Our target is bS16, a protein of the small ribosomal subunit, here from Anaerolineae. The site we address spans strands, loops and helices, and mixes arginines and lysines with prolines and tyrosines.

The target's sequence is: MVRIRLRRVGAKKQPSYRVVVAHSESPRDGRFIETIGFYNPRTDPPTVEIKAERALYWLQHGAQPSDPVVRMLRNLGIMDKFARLKAGADIETLLAELAEEKAAAEQKAALEKEAAEAEEAGPAEEVGEEVELAEAEAAEEGVPEKEDTGESSD

We start from this minibinder, built on two helices: DSEEILELEYEIQYLDLTIAWLHMEYHDYKRRIKRKKKDDEDASEEVEIAKRILEEINELEDLADEVEEELEELEEEEENN

Co-folded model of the target and the binder:
Amino acid sequence: MVRIRLRRVGAKKQPSYRVVVAHSESPRDGRFIETIGFYNPRTDPPTVEIKAERALYWLQHGAQPSDPVVRMLRNLGIMDKFARLKAGADIETLLAELAEEKAAAEQKAALEKEAAEAEEAGPAEEVGEEVELAEAEAAEEGVPEKEDTGESSD
Amino acid sequence: DSEEILELEYEIQYLDLTIAWLHMEYHDYKRRIKRKKKDDEDASEEVEIAKRILEEINELEDLADEVEEELEELEEEEENN
Repeated sequence: MVRIRLRRVGAKKQPSYRVVVAHSESPRDGRFIETIGFYNPRTDPPTVEIKAERALYWLQHGAQPSDPVVRMLRNLGIMDKFARLKAGADIETLLAELAEEKAAAEQKAALEKEAAEAEEAGPAEEVGEEVELAEAEAAEEGVPEKEDTGESSD
Repeated sequence: DSEEILELEYEIQYLDLTIAWLHMEYHDYKRRIKRKKKDDEDASEEVEIAKRILEEINELEDLADEVEEELEELEEEEENN
């Protein structure tokens, strides 16, 4: 059985992933057939790249994607195109649609980034996810937990 | 020992899958928190969940690094013997 799965790469505690096609019995460092994409969870927004033609090819040939790969494929619209491919749609049309959708999404994201920078909402939007989360956490911890301490807390 | 190497390689694959999924969950919670903050809603539950996801990610990434180091040591021993 052929699978599509993630292979961790990158620096210690700063991993990124390659999307690889491999036989289901192959170990992680065993032979894989092809690298078809890349996932970097540490960028904002996360970087997700998959070669759509290669993904559709392997799906059509019965490759089984792991759960996180299925999630990536759905978010990119590739699973919807695969359903249409199975129903007899022309692959070149589907690939053109995916390319147009990707370009539109990238243009929208670029415009939103420029708009956010022009508004200068302060560094909070530029502060990474962990700083924003830490600020929210600190605000909750720094407030005397009035809701919880209104009665019996010491 | 090729059986022990294979077991570690499967453990690494499981860790890779799990850690990647947790990163995706973390980003979903970040989006929920940002939406609630913009709508002036309480996001304290989502913040707590996101923090726990980050802690789990860090723990599993440390474990993955340890398993990869052990695998490298075993593979080096196989090559030298």

The binder's first helix lays Leu17, Trp21 and Met24 against target Pro68, with Glu25 and Asp28 pairing with target Arg71. Acidic residues on its second helix meet target Arg8, Lys12 and Lys13. All the structures and binding effects we discuss are computed; none is measured. Each design is made from the best so far, the incumbent, and compared with it.

We begin with Leu54Met, in the second helix, which is predicted to be harmless but no improvement. The pose shifts, yet neither flexible methionine nor branched leucine finds a lasting contact with the target. We keep the starting design.

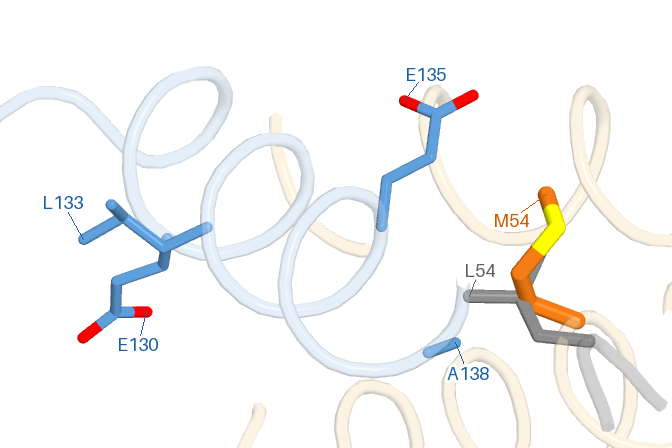
Leu54Met near target Glu130, Leu133 and Glu135, with the old side chain gray, the new one orange and target residues blue. Only one of the repeated predictions is pictured each time, with dashes for its possible hydrogen bonds; the text counts only contacts that most of the models share.

The design combining Trp21Tyr, Glu25Asp and Tyr26Trp in the first helix is predicted to bind far more weakly. Tyr21 still rests on target Asp67, Pro68 and Arg71, Asp25 keeps the salt bridge to Arg71, and position 26 makes no stable contact either way. Binder Leu17 and Met24 even add interactions, so the contacts leave this drop unexplained.

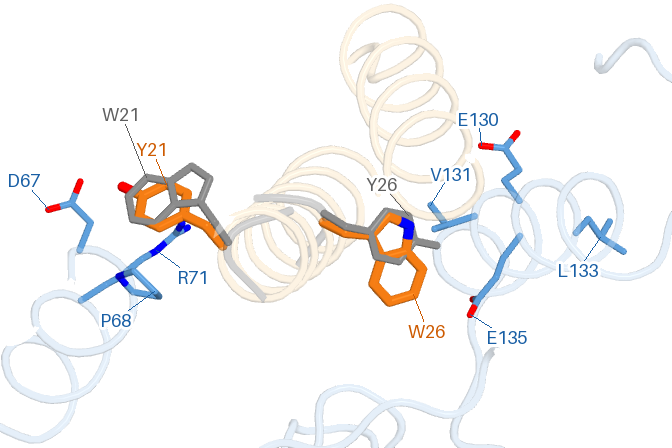
Trp21Tyr and Tyr26Trp with target Asp67, Pro68, Arg71 and Val131.

With Lys51Leu, Ala64Arg and Glu69Arg in the second helix, we expect a much weaker binder, and no reliable pose emerges. In the incumbent, Lys51 has no regular partner, Ala64 grazes target Arg8, and Glu69 pairs with target Lys12. Placing arginines beside those positive charges plausibly causes repulsion, though no mutation is isolated.

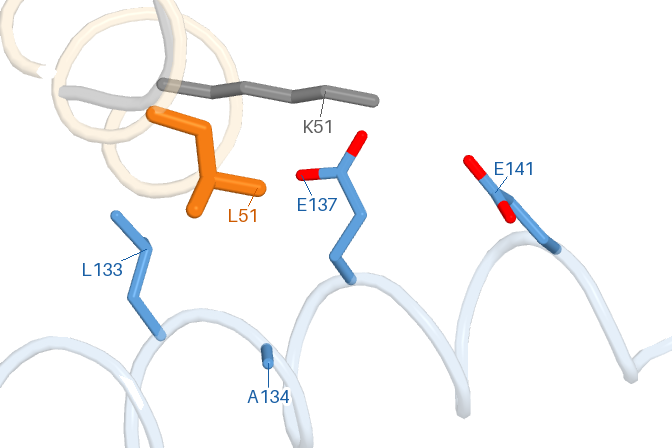
Lys51Leu, laid onto the incumbent's pose, near target Ala134 and Glu137.

Leu17Glu, in the first helix, is predicted to bind more tightly. Leucine simply packs on target Pro68. In a shifted pose, glutamate keeps that contact, adds packing on target Arg5, and hydrogen bonds to Ser66 and the backbone of Leu6. It seems to suit this spot because its carbon stem can pack while its carboxylate satisfies polar groups. This becomes the incumbent.

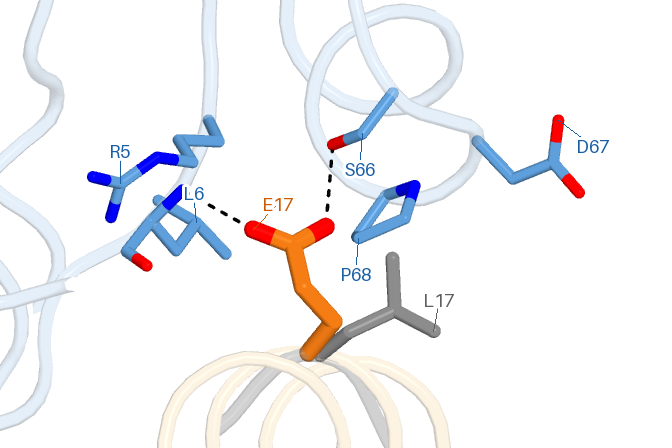
Leu17Glu with target Arg5, Leu6, Ser66 and Pro68.

Together, Gln13Phe, Glu17Leu and Leu54Lys are predicted to be very harmful, leaving no dependable pose. Leucine cannot make Glu17's hydrogen bonds, and a bulky ring replaces the glutamine lying against target Arg5; Leu54 has no firm contact to lose. Since the starting design docks with Leu17, that reversal is probably only part of the story.

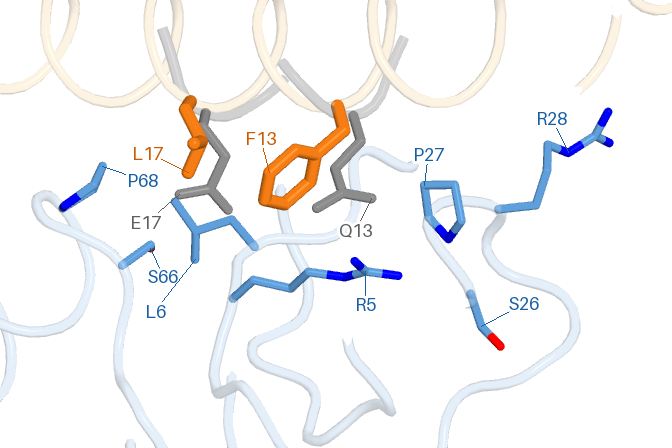
Glu17Leu and Gln13Phe with target Arg5, Leu6, Ser66 and Pro68.

Next come Leu6Met, Tyr10Phe and Lys37Arg, all in the first helix, and predicted binding is essentially unchanged. Position 6 loses its packing on target Pro27, while either ring at 10 only brushes target Ser24 and Glu25. Unlike the lysine, Arg37 engages the target, packing on Val127 and pairing with Glu130. Gain and loss may cancel, and the incumbent stays.

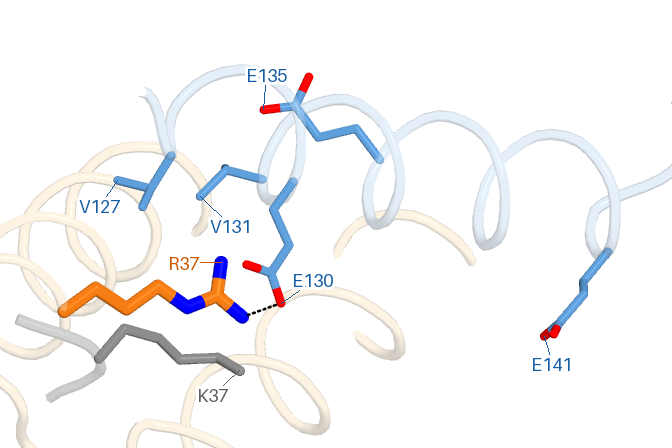
Lys37Arg with target Val127, Glu130 and Val131.

The design carrying Trp21Asn, His27Phe and Lys51Phe is expected to be a weaker binder. Asn21 hydrogen bonds to target Arg71 but gives up tryptophan's broad packing, and binder Glu25 loses its salt bridge. Phe27 packs on target Pro45 and Pro46 but cannot make histidine's hydrogen bond to the Pro41 backbone. Position 51 loses only a glancing touch with target Glu137, so the first two mutations are likelier causes.

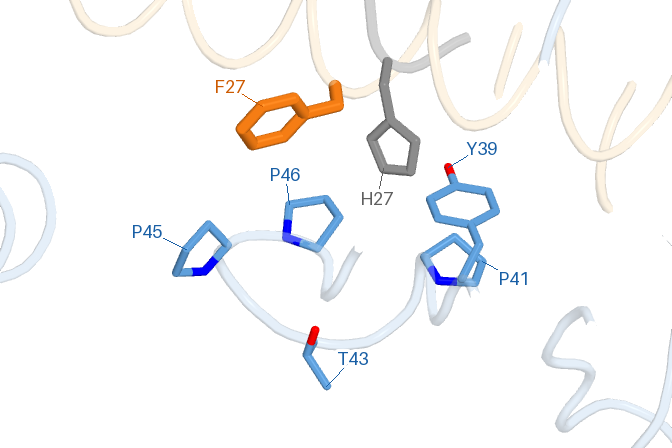
His27Phe with target Pro41, Pro45 and Pro46.

Trp21Tyr on its own is predicted to bind more weakly. Tryptophan covers target Asp67, Pro68 and Arg71, whereas the smaller tyrosine just skims the latter two. In this setting, lost packing surface is the likely cost.

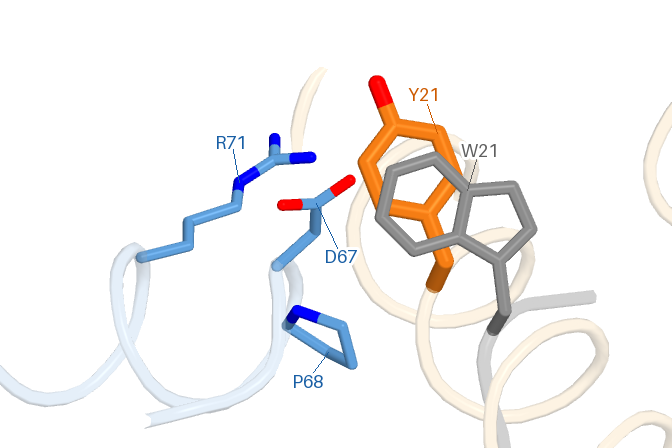
Trp21Tyr with target Asp67, Pro68 and Arg71.

Ile12Gln is predicted to be harmless, without offering a gain. Neither the hydrophobic nor the polar side chain holds on to the target from this first-helix position. Binder Asp16 does lose its salt bridge to target Arg8, apparently at little cost.

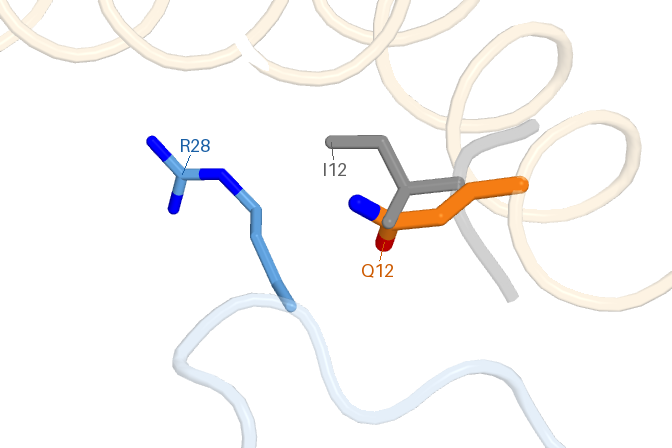
Ile12Gln near target Arg28.

For Glu25Asn, we again expect binding much like the incumbent's. The salt bridge to target Arg71 becomes a hydrogen bond. A neutral polar partner seems sufficient, perhaps because binder Asp28 offers negative charge nearby. We keep Glu25.

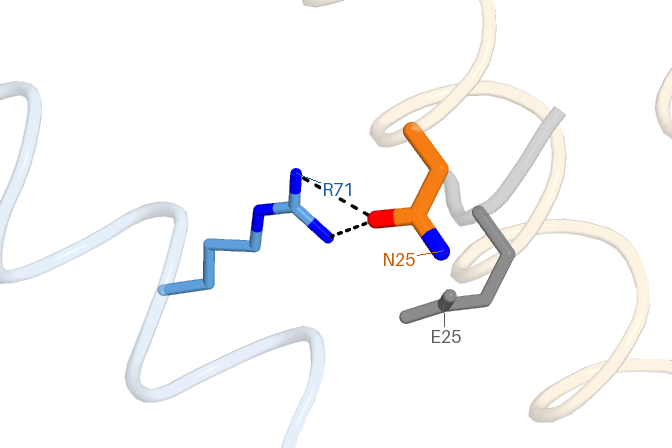
Glu25Asn with target Arg71.

Met24Asp, Glu25Asp and Ala43Asn give a design predicted to bind far more weakly, with no convincing pose. Met24 normally nestles among target Tyr39, Pro68, Arg71 and Met72, a largely nonpolar patch where a short, charged aspartate should fit poorly. Aspartate at 25 can pair with Arg71, as we have seen, and Ala43 sits in a loop without a stable target contact. Suspicion therefore falls on position 24.

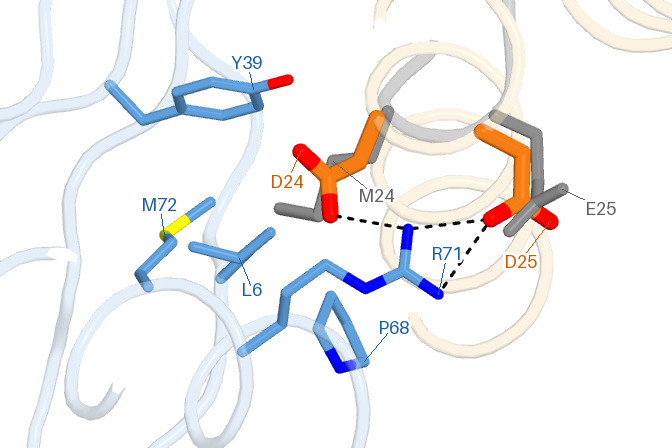
Met24Asp and Glu25Asp with target Tyr39, Pro68, Arg71 and Met72.

A much weaker binder is also expected from Ala20Met, Lys37Gly and Ala64Gln, whose placement on the target is uncertain. Ala20 lies against target Tyr17, where methionine may be too large. Lys37 has no lasting contact, but glycine could loosen its helix, and glutamine adds bulk where Ala64 grazes target Arg8. We cannot separate these effects.

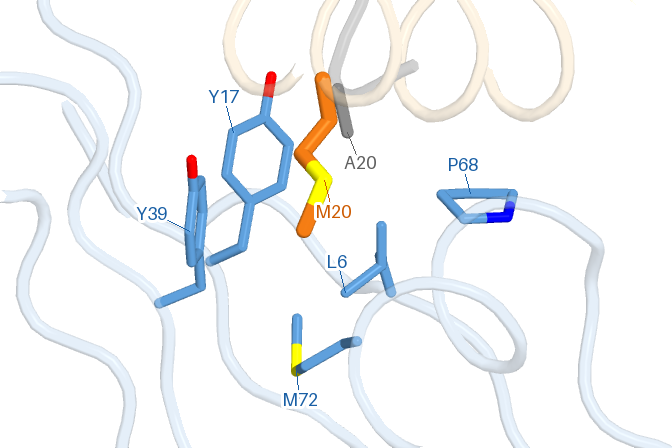
Ala20Met with target Tyr17, Tyr39 and Pro68.

Now take Trp21Glu, His23Lys and Met24Gln, which are predicted to be severely harmful and yield no trustworthy pose. They remove the tryptophan and methionine around target Pro68, along with the histidine ring resting on target Pro41. Flexible polar side chains presumably replace that packing poorly.

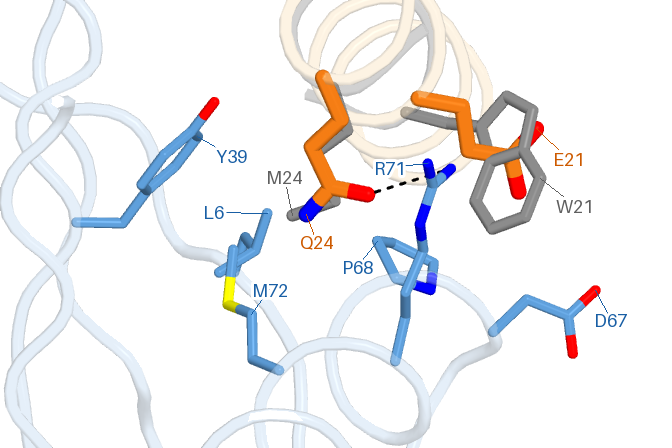
Met24Gln and Trp21Glu with target Tyr39, Pro68, Arg71 and Met72.

With Gln13Trp, Met24Asp and Glu61Tyr, the design is predicted to bind much more weakly and cannot be placed with confidence. Large rings replace Gln13, against target Arg5, and Glu61, against target Pro15. Aspartate again displaces the well-packed Met24, a recurring suspect, although it is never tested alone.

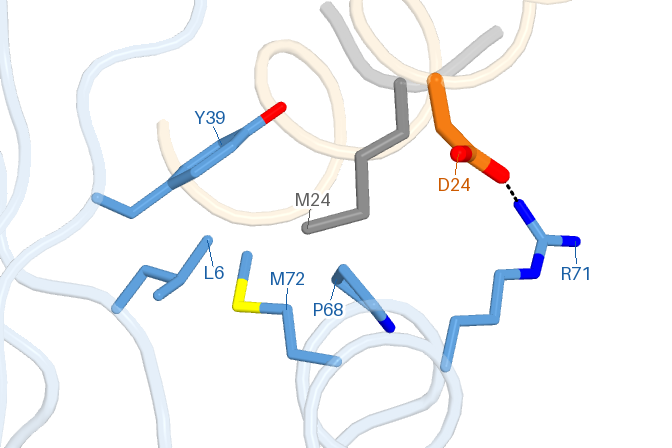
Met24Asp with target Tyr39, Pro68, Arg71 and Met72.

Combining Asp16Asn, Trp21Tyr and Glu25Asp gives what is expected to be a stronger binder, and our new incumbent. The pose shifts. Asn16 still packs on target Arg8, losing aspartate's salt bridge and hydrogen bond there, while its backbone bonds to target Tyr17. Tyr21 covers target Asp67, Pro68 and Arg71, and adds a bond from its backbone to Arg71, with which Asp25 keeps the salt bridge.

Elsewhere, binder Tyr10 and Gln13 gain hydrogen bonds to the backbone of target Ser24 and Leu6, respectively, and Glu17 packs on Leu6. Binder Asp65 and Glu68 lose their salt bridges to Arg8. Trp21Tyr alone is predicted to be harmful, so the benefit seems to lie in the combination and its reseated helix; no single mutation can take the credit.

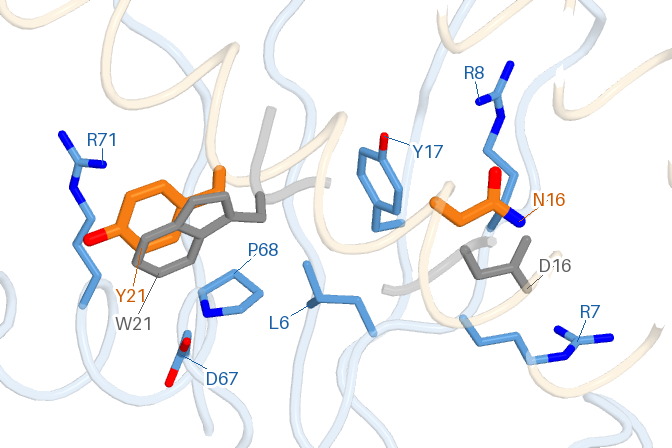
Trp21Tyr and Asp16Asn with target Arg8, Tyr17, Pro68 and Arg71.

Lys34Arg, Glu61Asp and Asp65Glu are predicted to leave binding about where it is. Arg34 finds a salt bridge to target Asp44 that lysine lacks. Asp61 still pairs with target Arg8, trading packing on Lys13 for a hydrogen bond to its backbone, and Glu65 preserves the contacts with target Lys12. Binder Asp62 gains a salt bridge to Lys12, while Ala20 loses its packing on target Tyr39. With every charge conserved, these exchanges appear to balance, and the incumbent stands.

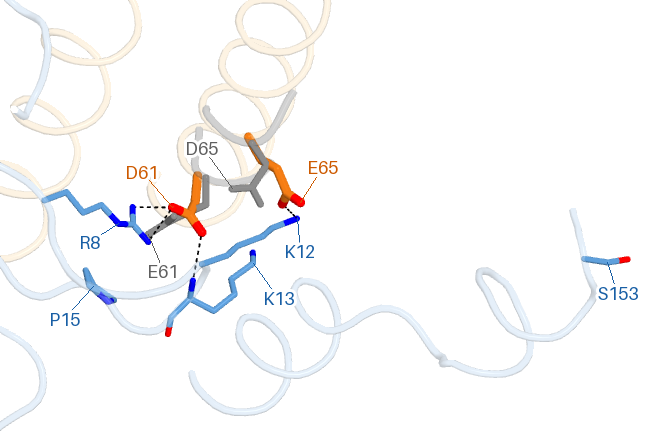
Glu61Asp and Asp65Glu with target Arg8, Lys12 and Lys13.

The best design overall carries Asp16Asn, Leu17Glu, Trp21Tyr and Glu25Asp, and is predicted to bind far more tightly than the start, with a confidently modelled interface.

Its sequence is: DSEEILELEYEIQYLNETIAYLHMDYHDYKRRIKRKKKDDEDASEEVEIAKRILEEINELEDLADEVEEELEELEEEEENN

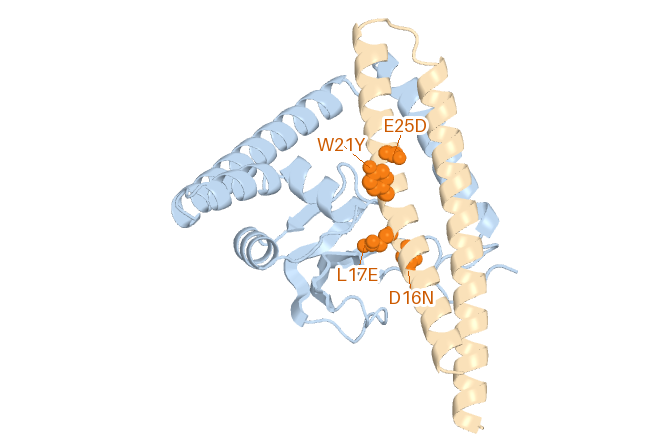
The final complex, with the target pale blue, the binder pale orange and the side chains that differ from the start as orange spheres.

So what does this target want? The predictions favor a first helix that combines packing with well-placed hydrogen bonds. The clearest case is glutamate at binder position 17, reaching target Ser66 and the Leu6 backbone, supported by Gln13 against target Arg5. Around target Pro68, they favor methionine at 24 and an aromatic ring at 21: tryptophan, or tyrosine when accompanied by Asn16 and Asp25. The best design also keeps a small alanine at 20, and histidines at 23 and 27 by target Pro41.

Around that core, the models favor an acidic or neutral polar residue at 25 and aspartate at 28 for target Arg71, and acids at 61, 62 and 65 for target Arg8, Lys13 and Lys12. Positions 12 and 54 tolerate the single changes tried. They argue against polar replacements for Met24, bulk at 13 or 20, and arginines facing the target's basic patch, though these warnings all come from combined mutations. And because a residue's predicted value can change with its neighbors, each mutation is best judged in the design that will carry it.